# Reading a nanobody interface on a halobacterial iron-sulfur protein

The starting design was a 122-residue nanobody, modelled against a CDGSH iron-sulfur domain-containing protein from Halobacteria.

Target sequence: MARLVRHDATGPRKLEEDDIDSEKGNVAICQCGLAETYPFCDGTHRTTRDERADELYVYETDEDDVRARRVVEDVVCSDE

Starting nanobody: QVQLQESGGGSVQAGGSLTLSCAASGYTDDILSMGWFRQAPGKENEGVAAISSNGYYTTYADSVKGRFTISRDNAKDTVYLRMNSLKPEDTAIYYCASRTFGRELRSLRRYWGQGTQVTVSS

Co-folded model of the target and the binder:
């Protein structure tokens, strides 16, 4: 399975001791790339669990659309 | 099926403070996160801050880090944005937004409030 994700950060997010959940002793990191609270998990990954292994997806979660995702059939690139 | 109502906007002098509130109603159990976006005249909509539904994880735009704090009421369909050290460039319409996951349709949705104006004069 694969998905396209937009990242606009150009540097690292550094975690500090206060970012660790003191009750659980861990921090939940987003691995799906879709969390609203990126780089931290908010449960958005649940929408990815039924992705097909051989498809490339894009998730369009903008304000006007109710969409789970789209299958990417082609990527068209231009020179800079 | 989520309704969001903002309050707390207004006019302040540079250096001042405001607190925005956003109350959610409807099917709020499906909410994954809530947050604030803003749009200044002639500019693109910009994410400002977000908080996870359990209240533990927060994130901020770089332009507001250290000045703005998002928080959530423990009883809890309400989030707050405390804005300190306000600058003229913080002038915008501020929108509350939620992200939900509907298990039946297995889809993400975003719901928006109506917007509240914040004006910071120098």
């Amino acid at each position: 399975m694969a998905r396209l994700v937009r990242h606009d950060a150009t540097g690292p997010r550094k975690l500090e001791e206060d970012d660790i959940d003191s009750e659980k002793g861990n921090v939940a990191i987003c691995q799906c790339g879709l969390a609203e609270t990126y780089p931290f998990c908010d449960g958005t990954h649940r929408t990815t669990r039924d992705e097909r292994a051989d498809e490339l997806y894009v998730y369009e979660t903008d304000e006007d659309d109710v969409r789970a995702r789209r299958v990417v059939e082609d990527v068209v690139c231009s020179d800079e | 099926q989520v309704q969001l109502q903002e309050s707390g906007g207004g006019s302040v002098q540079a250096g001042g403070s405001l607190t925005l509130s956003c109350a959610a109603s409807g099917y709020t159990d499906d909410i994954l996160s809530m947050g604030w976006f803003r749009q200044a005249p002639g500019k693109e909509n910009e994410g400002v801050a977000a908080i996870s539904s359990n209240g533990y994880y927060t994130t901020y735009a770089d332009s507001v880090k250290g000045r703005f704090t998002i928080s959530r009421d423990n009883a809890k369909d309400t989030v707050y944005l405390r804005m300190n050290s306000l600058k003229p460039e913080d002038t915008a319409i501020y929108y509350c937004a939620s992200r939900t996951f509907g298990r039946e349709l297995r889809s993400l949705r975003r719901y928006w409030g109506q917007g509240t104006q914040v004006t910071v004069s120098s």

Residues are numbered sequentially along each chain, without an antibody numbering scheme. The nanobody's CDR2 lay against target I20, D21, A28, T37 and F40. CDR3 ran along the short helical stretch around target T44 and T47 and reached the acidic loop from T61 to R67. Between these patches sat target E36, met by all three CDRs.

Every structure and effect here came from computational prediction, with nothing measured. A script chose the replacements, building each variant on the current lead, the best design up to that point.

## 1. L32V, Y57F and R110K

Binder L32 rested on target G43 and T44. Binder Y57 lay against target A28 and F40 and hydrogen-bonded to the A28 backbone, while binder R110 formed a salt bridge with target E36 and touched T61 and E63.

Adding these replacements was predicted to make binding far weaker, and no reliable pose emerged. Each looked conservative, but phenylalanine lacks tyrosine's hydroxyl, lysine offers fewer hydrogen bonds than arginine, and valine is shorter than leucine. Any of these might have mattered.

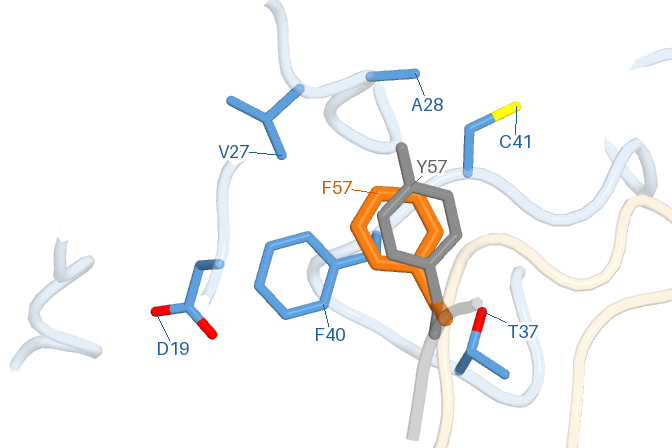
Y57F near target V27, A28 and F40, with the old side chain gray, the new one orange and target residues blue. Here and below, any dashes link polar atoms that lie close in one sampled model; the description keeps to bonds found in a majority of the models.

## 2. Y56L, R99G and R109Q

Binder Y56 touched target I20 and D21, and binder R109 leaned on target V66. Binder R99 paired with target E36 and hydrogen-bonded to L34, T44 and T61.

Per the model, binding fell sharply, leaving the nanobody without a dependable placement. Losing R99 was a plausible cause, since glycine has no side chain to tie those parts of the target together, but the other replacements could have contributed.

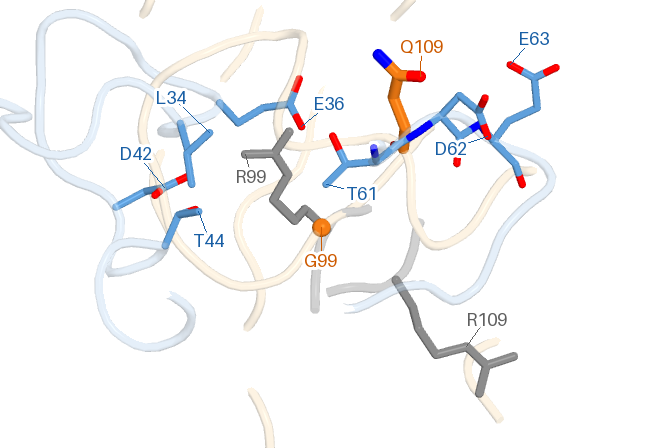
R99G and R109Q, overlaid on the earlier pose, with target L34, E36, T44 and T61.

## 3. T59I, R99G and L108G

Binder T59 sat against target T37, R99 held its salt bridge to target E36, and L108 nestled among target T44, T47 and T61.

Were the binder to take on all three, the predicted result would be a large loss of binding. The complex had no convincing arrangement. Two glycines removed contacting side chains and probably loosened CDR3, though their effect could not be separated from that of T59I.

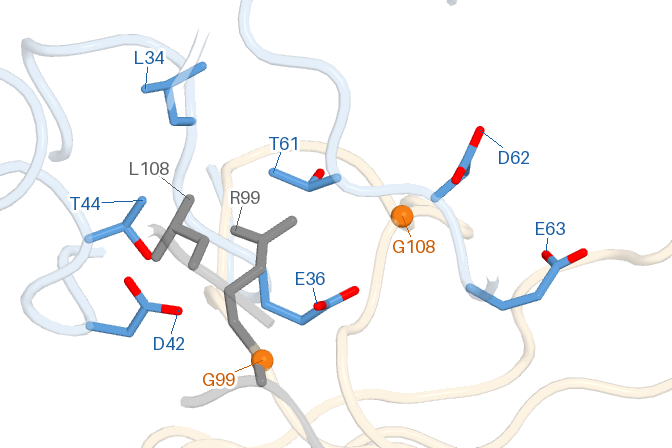
R99G and L108G, overlaid on the earlier pose, with target E36, T44 and T61.

## 4. Y56R and R109F

Binder Y56 hydrogen-bonded to the backbone of target I20 and D21, and binder R109 touched target V66.

Making both replacements was expected to weaken binding greatly, and the pose became uncertain. Arginine seemed a reasonable neighbor for acidic D21, as did phenylalanine for valine, so the old contacts offered little explanation.

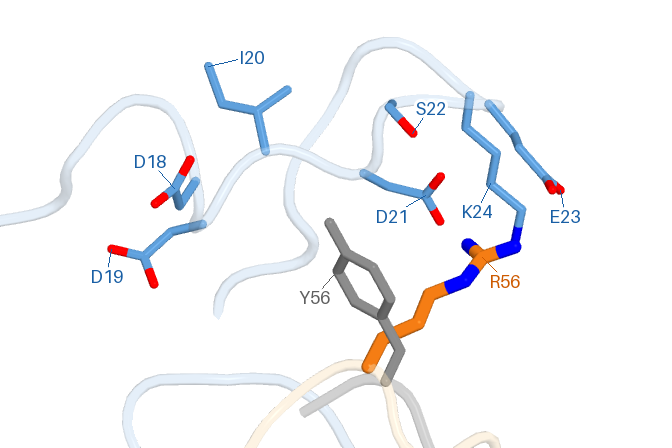
Y56R, overlaid on the earlier pose, beside target D19, I20, D21 and K24.

## 5. Y57Q, R99Y and L108F

Binder Y57 covered target A28 and F40, R99 engaged target E36, and L108 lay against target T44, T47 and T61.

Modelled binding dropped far below that of the current lead, with no trustworthy structure to inspect. The variant had given up an aromatic ring, a positive charge and a smaller aliphatic side chain at once, so no single cause stood out.

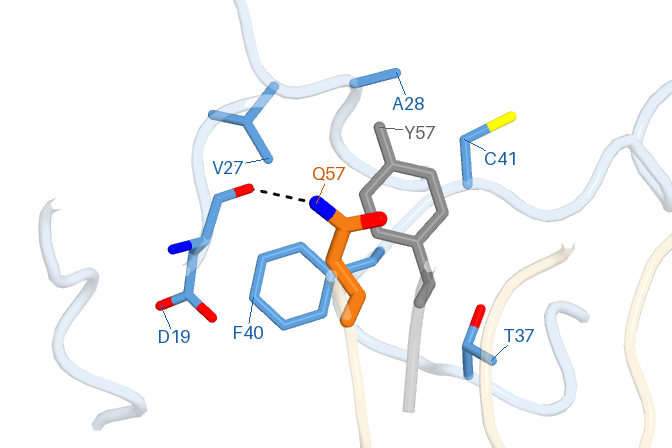
Y57Q among target V27, A28, T37 and F40.

## 6. L108D

A lone replacement put a negative charge at binder L108, which had touched target T44, T47 and T61.

With this aspartate, predicted binding stayed about the same, and the starting design remained the current lead. D108 turned to target R67, making a salt bridge and a backbone hydrogen bond. However, binder R99 lost its bond to target L34, and binder R99 and R106 came close to target R67 and R69, respectively. The new attraction may have been offset by lost contacts and repulsion between arginines.

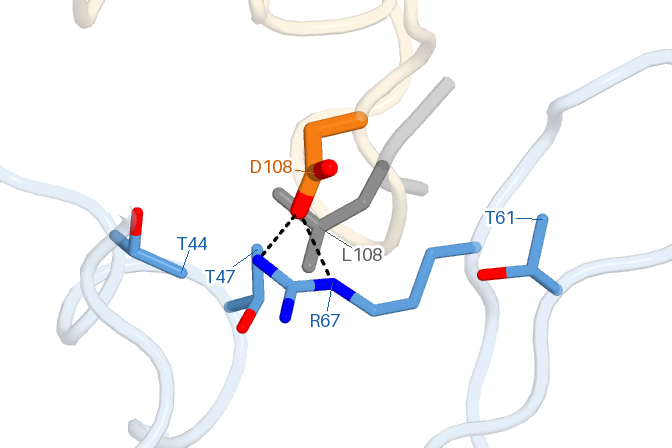
L108D with target T44, T47, T61 and R67.

## 7. A50Y

Binder A50, in CDR2, touched target E36 with only a methyl group.

Adding tyrosine here was predicted to make binding tighter, and the variant became the current lead. Y50 still lay against E36, and nearby binder T59 gained hydrogen bonds to the backbone of target T37 and Y38. The larger ring probably filled spare room and helped seat CDR2 against this loop.

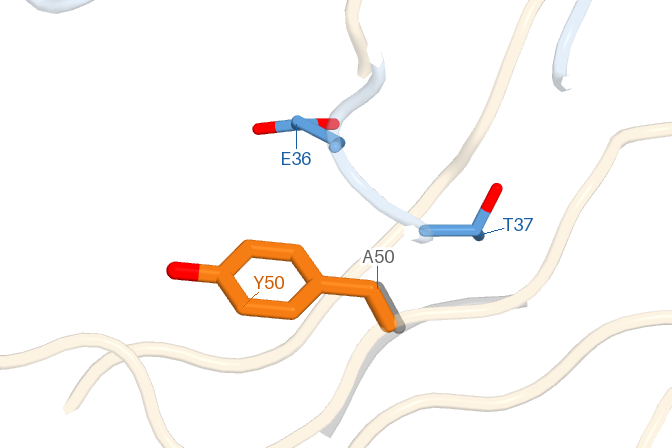
A50Y beside target E36 and T37.

## 8. Y50R and Y57I

Binder Y50 rested on target E36. Binder Y57 spanned target V27, A28 and F40 and bonded to the A28 backbone.

Per the model, binding moved steeply downward, and no clear pose survived. Arginine might have suited E36, but binder R99 and R110 had paired with that glutamate from the start. Crowded positive charge and the loss of both rings were possible explanations.

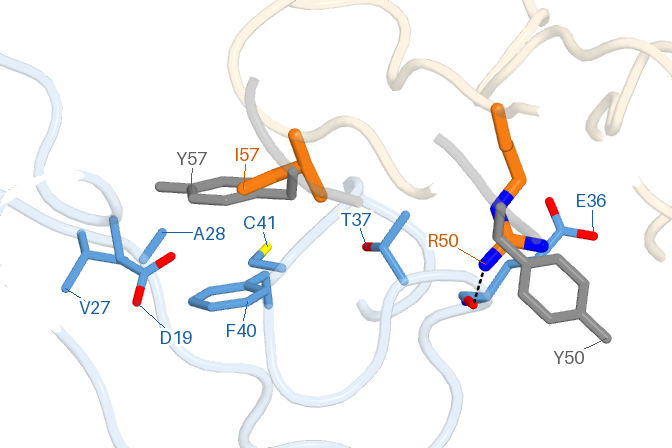
Y57I and Y50R with target V27, A28, E36 and F40.

## 9. L105N and R106L

Binder L105 had no consistent contact with the target. In the current lead, binder R106 only grazed target R46, T47 and D50.

Taking on this pair brought a predicted improvement in binding, and both were carried forward. The backbone of N105 hydrogen-bonded to target R67. L106 made backbone hydrogen bonds to target T47 and R67 and settled against R49 and D50, although binder L108 lost touch with target T61. Removing a positive charge from this arginine-rich patch may have let CDR3 approach more closely, but neither replacement was tested alone.

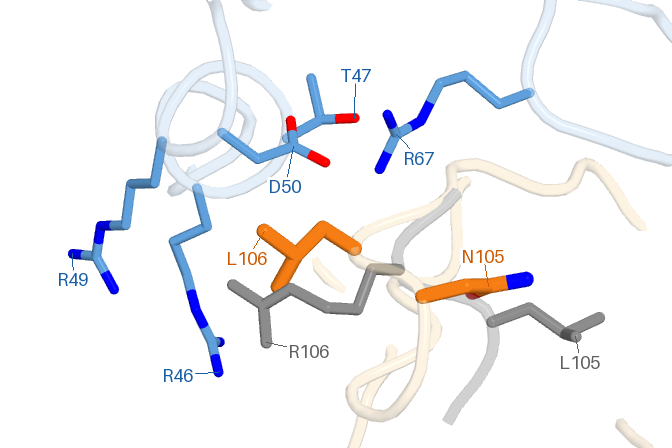
R106L and L105N with target T47, R49, D50 and R67.

## 10. Y50G and N105L

Binder Y50 lay on target E36, while binder N105 reached target R67 through its backbone.

These replacements were expected to make binding much weaker. G50 scarcely reached target T37, binder T59 lost its bond to the T37 backbone, and binder S33 let go of target D42. Because L105 kept the backbone bond to R67, the missing tyrosine was the likelier cause, consistent with the predicted gain from A50Y.

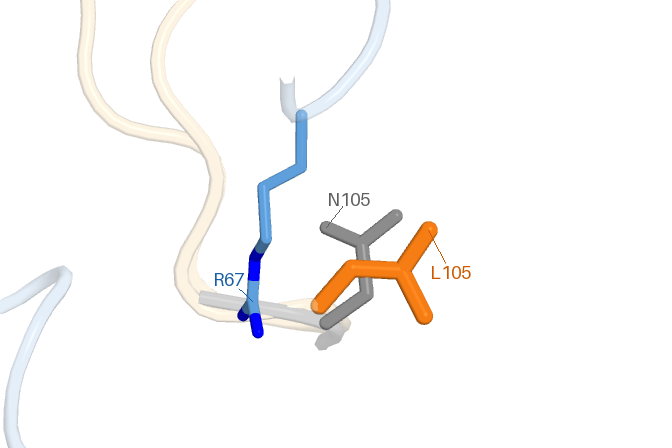
N105L next to target R67.

## 11. Y57E

Binder Y57, which covered target V27, A28 and F40 and bonded to the A28 backbone, became glutamate.

Relative to the current lead, computed binding went down. E57 found a salt bridge with target K24 and still touched F40, but the V27 and A28 contacts disappeared. Binder Y56 also picked up target K24, and binder R110 reached target D64. These gains apparently could not replace a ring lying across a nonpolar patch.

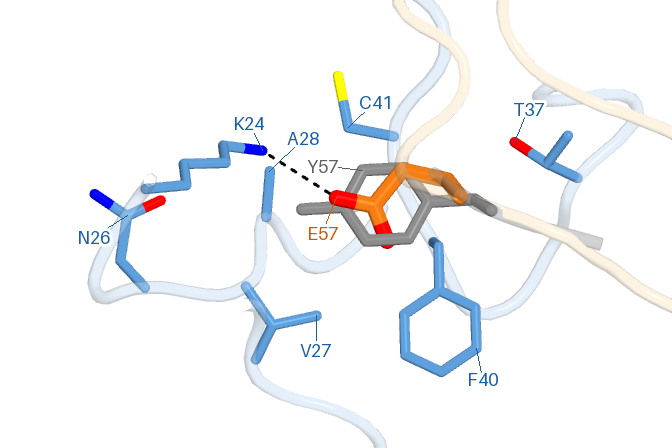
Y57E with target K24, V27, A28 and F40.

## 12. Y50D and S52P

Binder Y50 touched target E36, and binder S52 sat against target D42.

Were the binder to adopt both, it would be expected to lose much of its binding strength. Its position on the target became unreliable. Aspartate would put a negative charge beside E36, and proline could distort CDR2, so either might have been responsible.

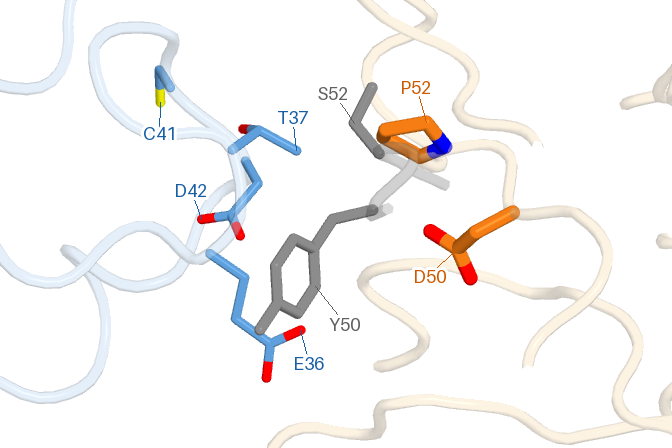
S52P and Y50D near target E36, T37 and D42.

## 13. Y57T and T58S

Binder Y57 lay across target V27, A28 and F40, whereas binder T58 merely brushed target R13 and F40.

Adding the two smaller residues was predicted to weaken binding. S58 remained as peripheral as its predecessor, and T57 kept only the F40 contact. As with Y57E, V27 and A28 were left behind, suggesting that position 57 accounted for the decline.

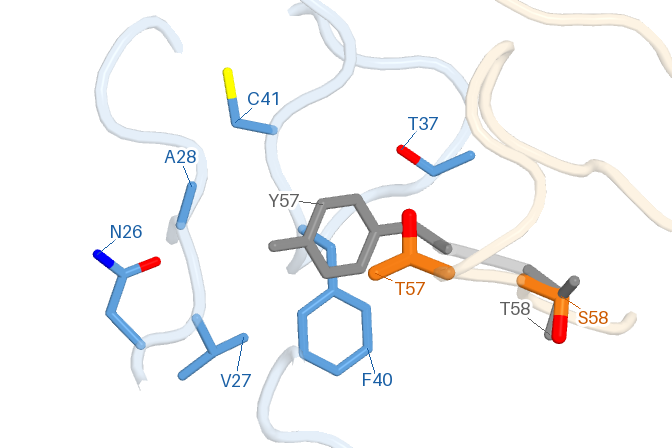
Y57T and T58S with target V27, A28 and F40.

## 14. Y57L and L106N

Binder Y57 occupied the patch at target V27, A28 and F40. Binder L106 rested on target R49 and D50, its backbone bonded to T47 and R67.

In the model, binding declined sharply and no credible pose remained. Leucine kept position 57 hydrophobic but lacked tyrosine's flat face and hydroxyl, while asparagine offered less nonpolar surface at 106. Their contributions could not be told apart.

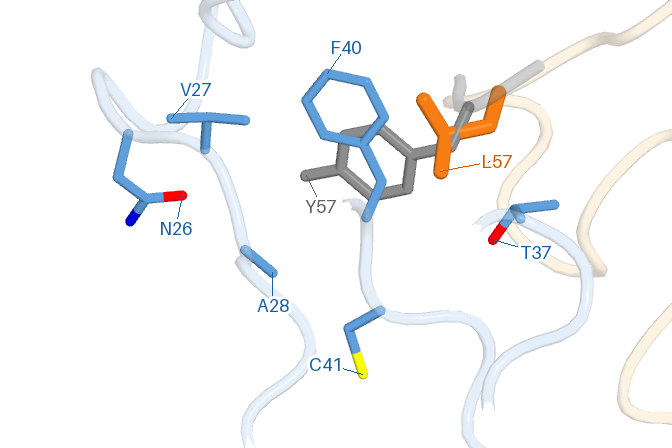
Y57L facing target V27, A28 and F40.

## 15. M34I, Y56R and L108V

Binder M34 made no regular target contact, Y56 leaned on target D21, and L108 touched target T44 and T47.

With all three in place, predicted binding improved, and this variant became the current lead. I34 stayed out of the interface. R56 formed a salt bridge with target D21 and bonded to the N26 backbone. V108 touched target T47 and V66, pairing backbone to backbone with V66, and binder R110 gained backbone bonds to target E63 and D64.

Better charge matching and a closer CDR3 fit could both have helped, but no replacement was isolated. Y56R had also appeared in variant 4, so its value may have depended on the surrounding sequence.

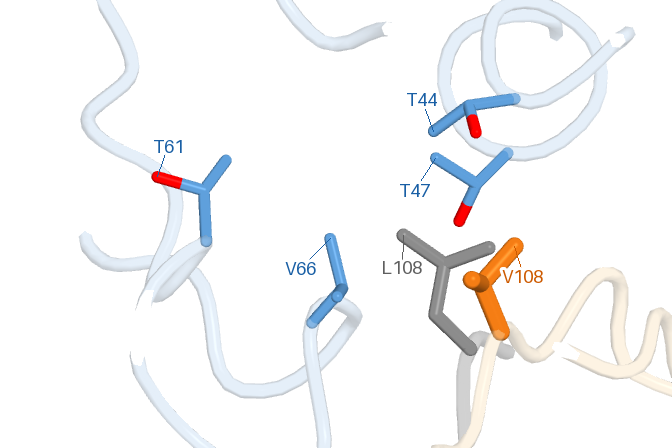
L108V with target T44, T47, T61 and V66.

## 16. Y57R

Binder Y57 still covered target V27, A28 and F40 and bonded to the A28 backbone. It was replaced by arginine, next to the new R56.

This change was expected to make binding far weaker. R57 formed a salt bridge with target D19 and touched T37 and F40, but abandoned V27 and A28. Binder R56 lost its bond to target N26, and binder S33 its bond to target D42. With either charge at position 57, a salt bridge seemed a poor trade for tyrosine's fit.

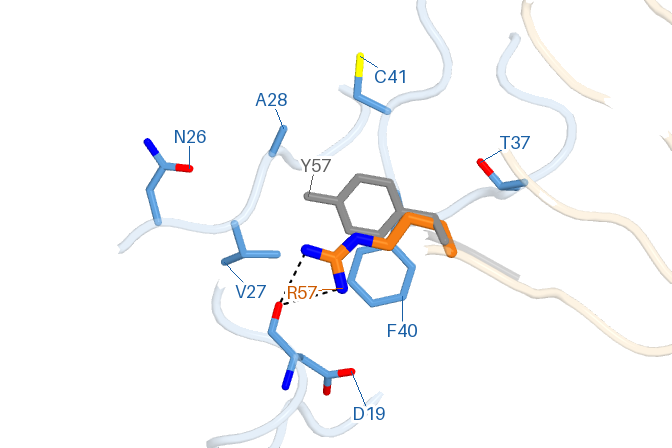
Y57R with target D19, V27, A28 and F40.

## 17. L32A, R56S and L106F

Binder L32 touched target G43, and R56 engaged target D21 and N26. Binder L106 lay against target D50 with a backbone bond to T47.

Per the model, binding fell a long way. A32 only skimmed target D42, and S56 traded the salt bridge for a hydrogen bond to D21. F106 touched target R49 and D50 but lost the T47 bond. Binder R99 and R110 also lost bonds to the backbone of target T61 and E63, respectively, suggesting a widespread loosening with no single clear source.

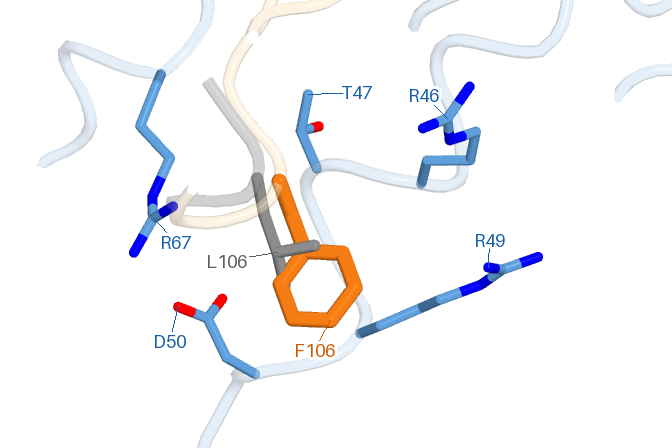
L106F among target R46, T47, R49 and D50.

## The final design and what the target wants

Variant 15 was the best overall, carrying M34I, A50Y, Y56R, L105N, R106L and L108V. Its predicted binding was far better than that of the starting design, with moderate confidence in the modelled interface.

Final nanobody: QVQLQESGGGSVQAGGSLTLSCAASGYTDDILSIGWFRQAPGKENEGVAYISSNGRYTTYADSVKGRFTISRDNAKDTVYLRMNSLKPEDTAIYYCASRTFGRENLSVRRYWGQGTQVTVSS

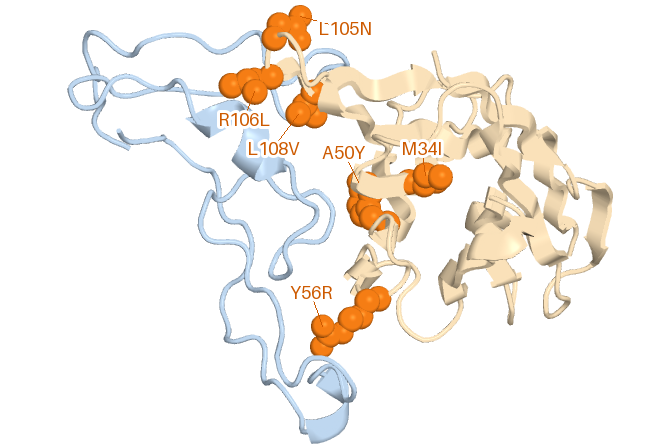
The final complex, with the target pale blue, the binder pale orange and side chains that differ from the start shown as orange spheres.

The predictions favored tyrosine at two binder positions: 50, against target E36, and 57, across target V27, A28 and F40. These had the clearest support, from replacements made alone. They also favored keeping binder R99 and R110 paired with target E36, although those arginines were only ever changed alongside other residues.

More tentatively, the models favored arginine at binder 56 beside target D21, leucine at 106 against the target helix, and valine at 108 beside target V66. In CDR3, backbone hydrogen bonds seemed at least as useful as added charge, and position 108 tolerated aspartate.

The changes to avoid, by these predictions, were charged or small residues at binder 57, stripping away the ring at 50, and removing the positive charge at 99. On this acidic target, a new salt bridge was not enough to improve predicted binding when it came at the cost of close packing.